# Fitting a nanobody to an Lcl C-terminal domain

The nanobody covers a short stretch of helix and the following loop on an Lcl C-terminal domain-containing protein from Xanthomonadaceae. This surface sets small nonpolar side chains among polar and acidic ones.

Target: MTTNTSRFTSTQAADGTVETNIDSTTGLQWAAKPLPERVTHQQAIDQCAALDLAGYSDWRLPTRAELLTLVDLTRYDPAIDVEAFPEIKGGWFWSSDLTAWSSASAWCVGFSYGGVSYDRRSSLGFALAVRRAGQ

Starting nanobody: QVQLVESGGGLVQAGGSLRLSCAASGSVPGLNIMGWYRQAPGKQRELVATILEYGFAMYADSVKGRFTISRDNAKNTVYLQMNSLKPEDTAVYYCRHKNVRGDTITDYWGQGTQVTVSS

All structures and outcomes here are computed, not measured in experiments. Numbering is sequential along each chain rather than following an antibody scheme, and residues belong to the nanobody unless marked as the target's.

Along the helix, L31 initially rests on target D46, F56 on target Q47, and I33, L52 and M58 on target A50. In the loop, Y37, L47 and R96 meet target D52, while K98 hydrogen-bonds to nearby target backbone.

## The helix face and the CDR3 edge

Problem: What does L31K+L52F+Y54I+F56W do to the starting design?

Solution: It comes out far behind in the prediction. These CDR1 and CDR2 swaps all replace residues facing the helix, and the nanobody can no longer be placed reliably. No single swap can be blamed.

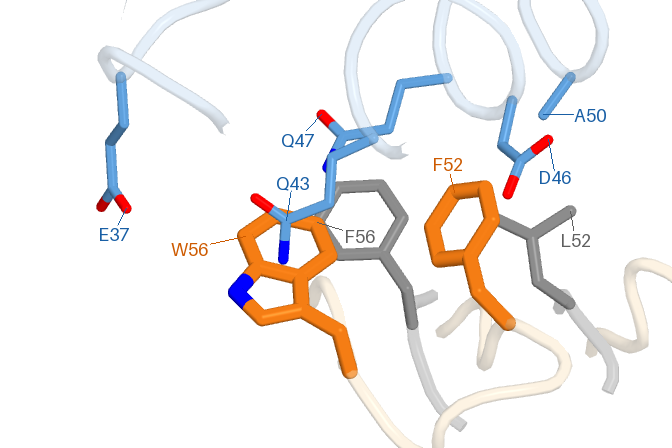
L52F+F56W near target D46, Q47 and A50, with old side chains gray, new ones orange and target residues blue. These views use one predicted model apiece and draw its polar contacts as dashes; the description keeps to bonds found in a majority of the models.

Problem: How does D107L, in CDR3, compare with the start?

Solution: The prediction puts it far ahead, making it the running best. D107 has no steady contact, L107 only grazes target S57, and R96 loses its hydrogen bond to that serine. The contacts do not explain the gain, though removing a negative charge near an acidic surface may help.

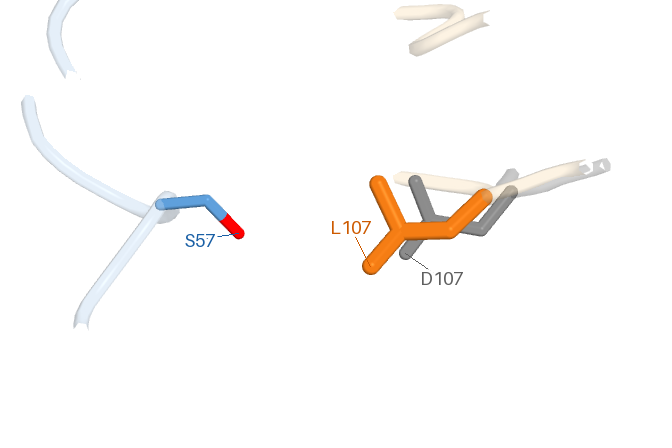
D107L beside target S57.

Problem: With L107 kept, what follows from F56W alone?

Solution: The design comes out about level and is not kept. Tryptophan still lies against target Q47 and adds a hydrogen bond to it. Y37 and L52 gain packing, but M58 loses its contact with target A50, so the changes may cancel.

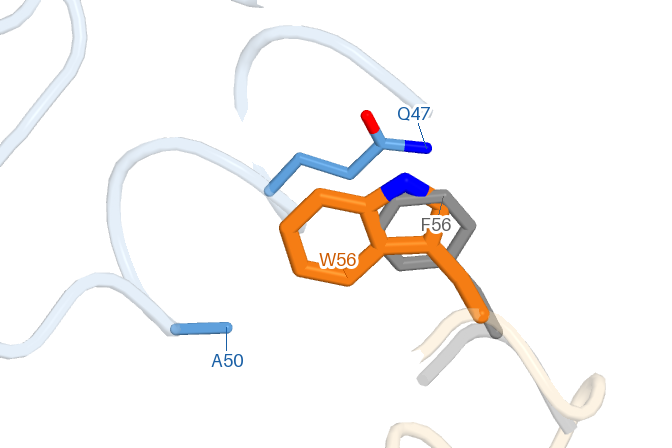
F56W with target Q47 and A50.

Problem: How does I33T+T50G+F56E+V100Q fare?

Solution: It falls far behind the running best, with no dependable modelled pose. I33 and F56 had supplied nonpolar packing against target A50 and Q47. Smaller or more polar replacements plausibly weaken that cover, and glutamate brings negative charge toward an acidic patch.

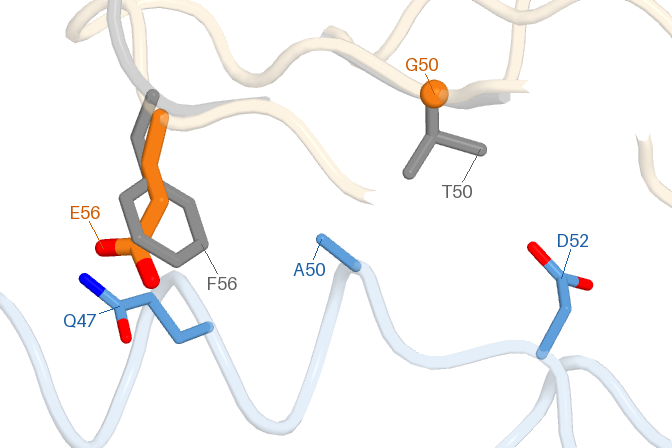
F56E+T50G, overlaid on the earlier pose, near target Q47, A50 and D52.

Problem: What happens with L31I+L52I+F56L+L107S?

Solution: This design lands far behind in the prediction, and its placement is uncertain. It reshapes the side chains covering target D46, Q47 and A50 and also gives up L107. Either change could contribute.

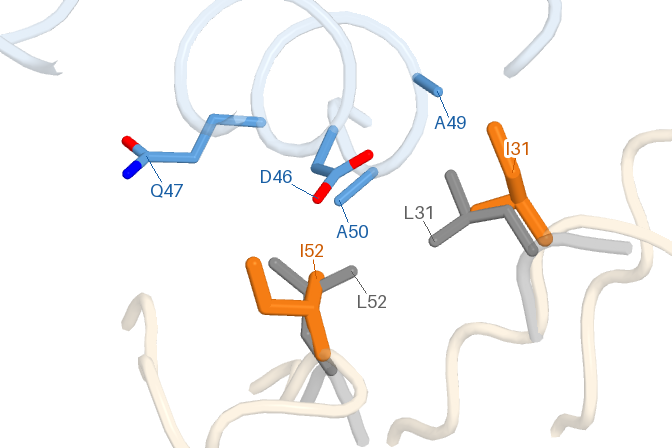
L52I+L31I beside target D46, Q47, A49 and A50.

## The target loop and the end of the helix

Problem: What is the effect of R96I in CDR3?

Solution: This single swap leaves the design far behind. R96 forms a salt bridge with target D52, whereas isoleucine has neither the charge nor the reach, and no convincing pose emerges. The charge pair probably anchors the interface.

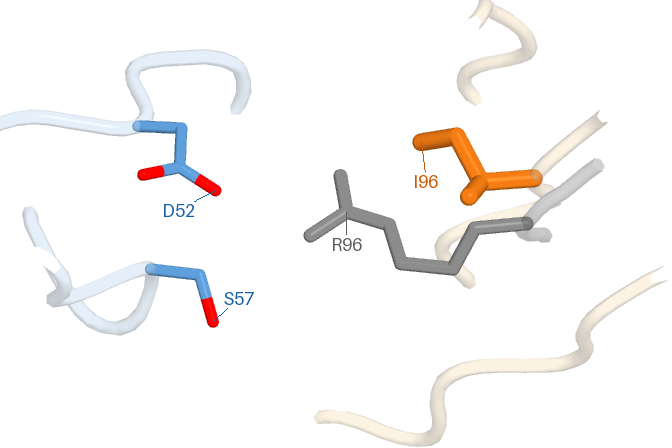
R96I with target D52 and S57.

Problem: Where does L31A+L52I+Y54R+K98R stand?

Solution: It ends far behind, without a settled predicted pose. In the running best, K98 hydrogen-bonds to the backbone of target A49, L51 and S57 and pairs with target D52. Arginine keeps the charge, but its broader tip may fit poorly; the other swaps could also be responsible.

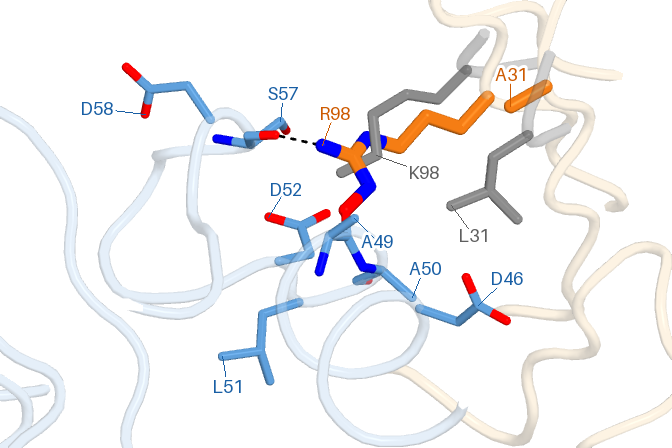
K98R+L31A among target D46, A49, L51, D52 and S57.

Problem: And L31N+I33L+Y54S+K98N?

Solution: The prediction places it far behind and cannot position it reliably. Asparagine is neutral and probably too short to reproduce the backbone bonds of K98. The side chains lying on target D46 and A50 change too, so the cause stays open.

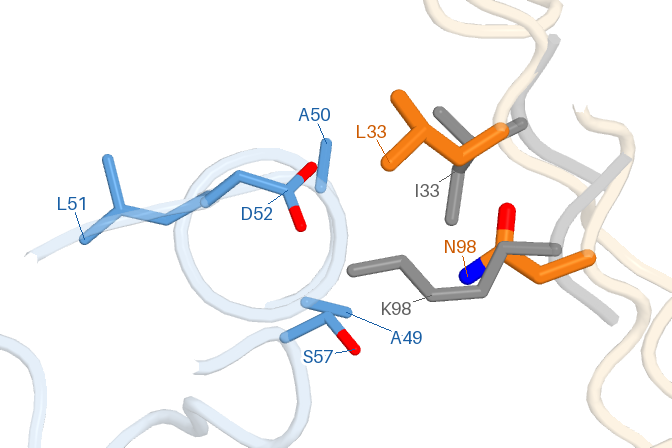
K98N+I33L, superimposed on the earlier pose, with target A49, A50, L51 and S57.

## CDR2 and its neighbours around target A50

Problem: What does M58I do in CDR2?

Solution: It comes out behind in the prediction. Methionine lies against target A50 and L51, while isoleucine only brushes the alanine. A long, flexible chain seems to span this gap better than a short, branched one.

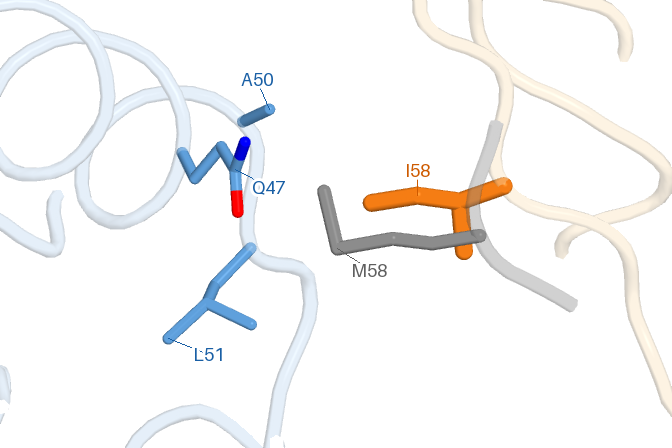
M58I near target Q47, A50 and L51.

Problem: How does T50Y+Y54N compare?

Solution: It moves ahead and becomes the running best. Y50 packs against target A50, which threonine scarcely reached, while N54 gives up the faint helix contacts of Y54. R96 regains its hydrogen bond to target S57, although M58 leaves target A50. Better filling at position 50 is a plausible reason, but neither swap is tested alone.

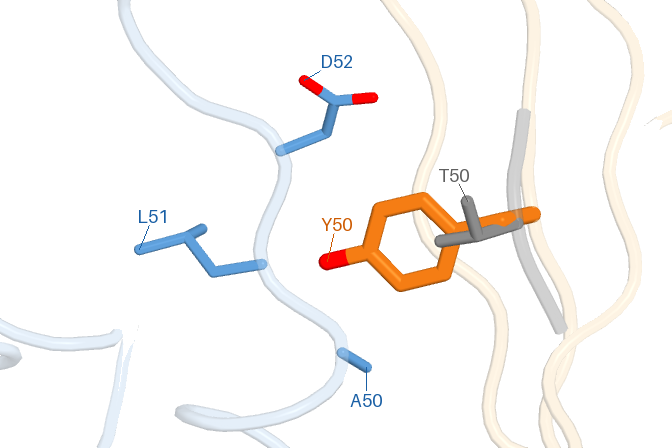
T50Y beside target A50, L51 and D52.

Problem: With Y50 and N54 in place, what does L52I change?

Solution: The prediction is about even, so L52 stays. Both isomers cover target D46 and A50, and isoleucine also reaches target Q47. Either nonpolar shape appears acceptable here.

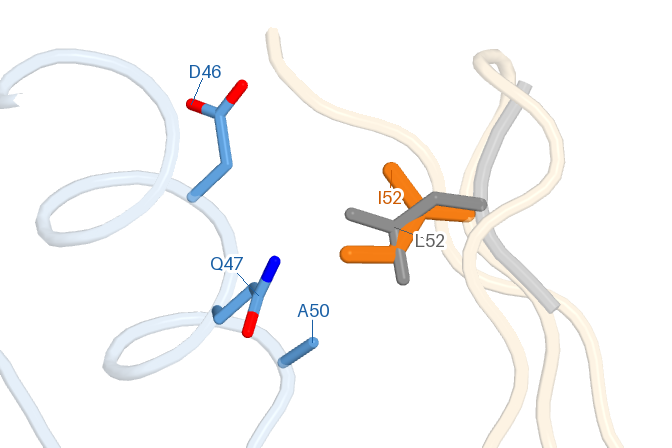
L52I with target D46, Q47 and A50.

Problem: What comes of L52K+V100K?

Solution: The design drops far behind, with no trustworthy pose. L52 had covered target D46 and A50, and V100 had lightly touched target A49. Although the site is acidic, burying a lysine charge against these alanines may be costly.

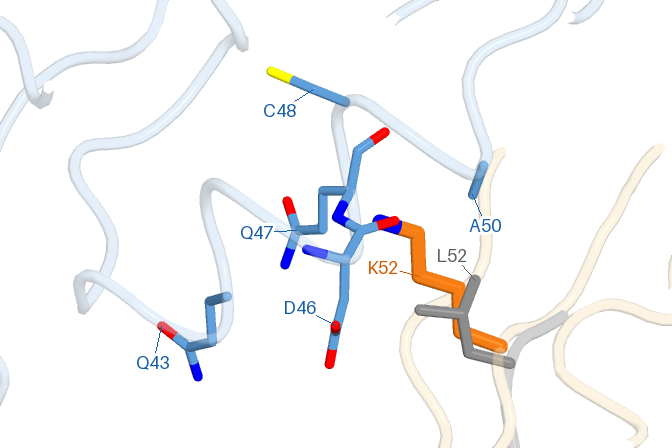
L52K, laid over the earlier pose, near target D46, Q47 and A50.

Problem: How does N54Y+F56L turn out?

Solution: It trails far behind in the prediction. Y54 again skims target D46 and Q47, and L56 still meets target Q47, so the contacts explain little. Because earlier running bests carry Y54, losing the broad aromatic face at position 56 is the likelier cause.

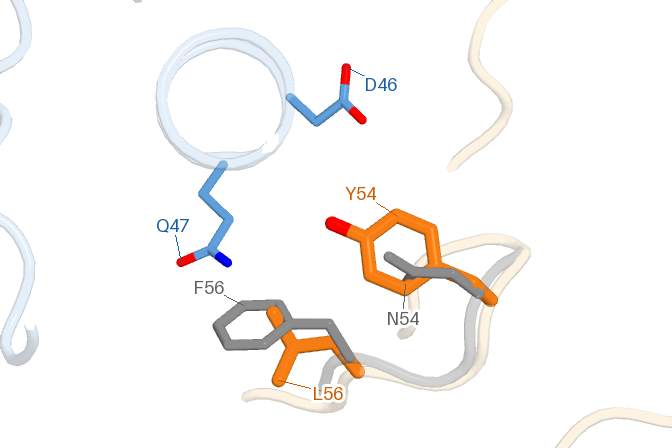
F56L+N54Y beside target D46 and Q47.

Problem: What about L31W+Y50H+K98V+V100M, spread across all three CDRs?

Solution: This combination comes out far behind, and its pose is unresolved. Valine's side chain cannot make the hydrogen bonds from K98 to the backbone of target A49 and S57. Altered packing on target D46 and A50 may add to the loss.

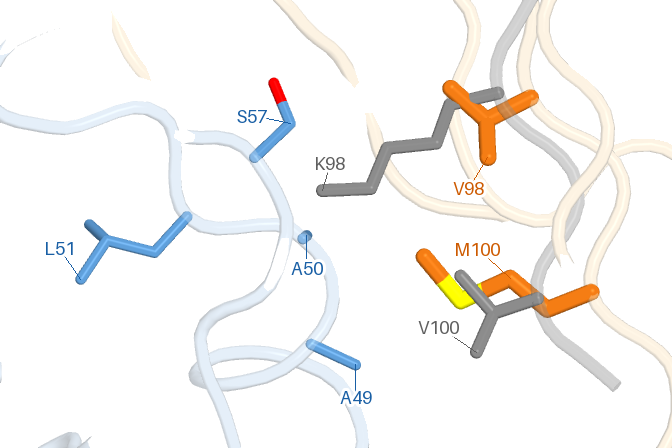
K98V+V100M, placed on the earlier pose, with target A49, A50, L51 and S57.

Problem: Where does V28G+Y50L+L52I+F56W land?

Solution: It comes out ahead in the prediction, and all four swaps enter the running best. L50 keeps the packing on target A50, W56 adds a hydrogen bond to target Q47, and I52 touches the helix more lightly than L52 did. L47 settles against target D52 and M58 against target L51, while position 28 has no steady contact either way. L52I and F56W were each level alone in earlier designs, so the gain may come from the other swaps or from the combination.

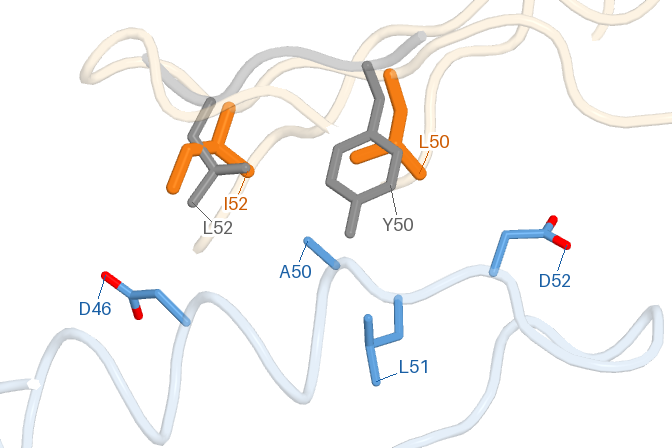
Y50L+L52I near target D46, A50, L51 and D52.

## Between target A50 and D52

Problem: What does L50P do to this running best?

Solution: The design falls far behind. Proline hardly reaches target A50, where leucine packed, and new contacts from I33 to target A49 and from K98 to target D52 do not compensate. Lacking a backbone NH, proline may also disturb the nanobody's strand.

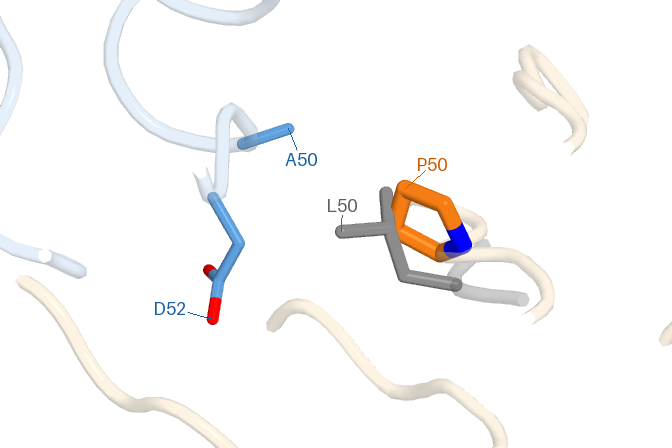
L50P beside target A50 and D52.

Problem: How does L50T+R96Q fare?

Solution: The prediction leaves it far behind. Threonine only grazes target A50, and glutamine loses both the salt bridge to target D52 and the hydrogen bond to target S57, although M58 now meets target D52. Together with R96I, this suggests the arginine matters, though the smaller residue at position 50 may share the blame.

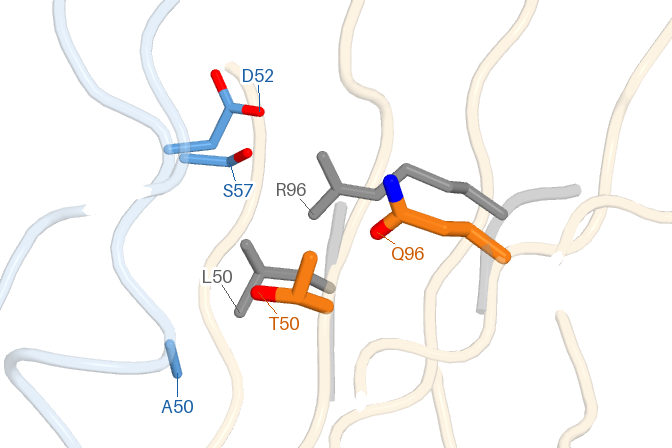
L50T+R96Q with target A50, D52 and S57.

## The whole interface

The best design overall carries V28G+T50L+L52I+Y54N+F56W+D107L. It comes out far ahead of the start, with a confidently predicted interface.

Final nanobody: QVQLVESGGGLVQAGGSLRLSCAASGSGPGLNIMGWYRQAPGKQRELVALIIENGWAMYADSVKGRFTISRDNAKNTVYLQMNSLKPEDTAVYYCRHKNVRGDTITLYWGQGTQVTVSS

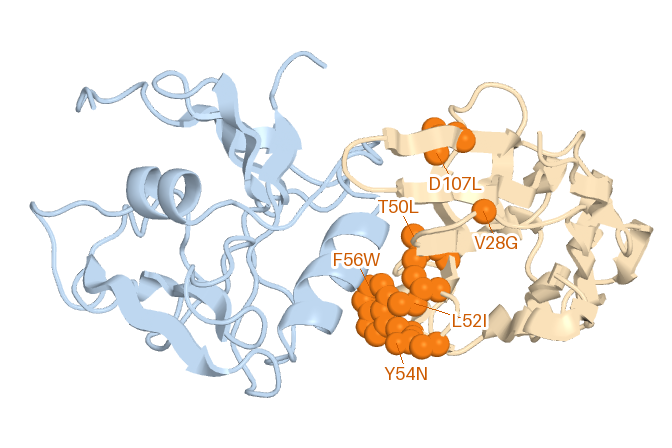
The final complex, with the target pale blue, the nanobody pale orange and side chains that differ from the start as orange spheres.

At the target loop, the predictions favor precise polar partners: R96 and Y37 for target D52, and K98 for the backbone of target A49, L51 and S57. The evidence for K98 is less direct, since it only changes alongside other residues. L47 and I105 add packing on target D52 and D58, and leucine is much preferred to aspartate at position 107.

Over the helix, they favor a mostly nonpolar cover: L31 on target D46, I33 and a leucine or tyrosine at position 50 on target A50, and leucine or isoleucine at position 52. An aromatic ring at position 56 suits target Q47, and methionine at position 58 reaches target L51.

The predictions argue against replacing R96, putting proline at position 50 or shortening M58 to isoleucine. More tentatively, they disfavor replacing K98 or adding charged side chains to the helix cover.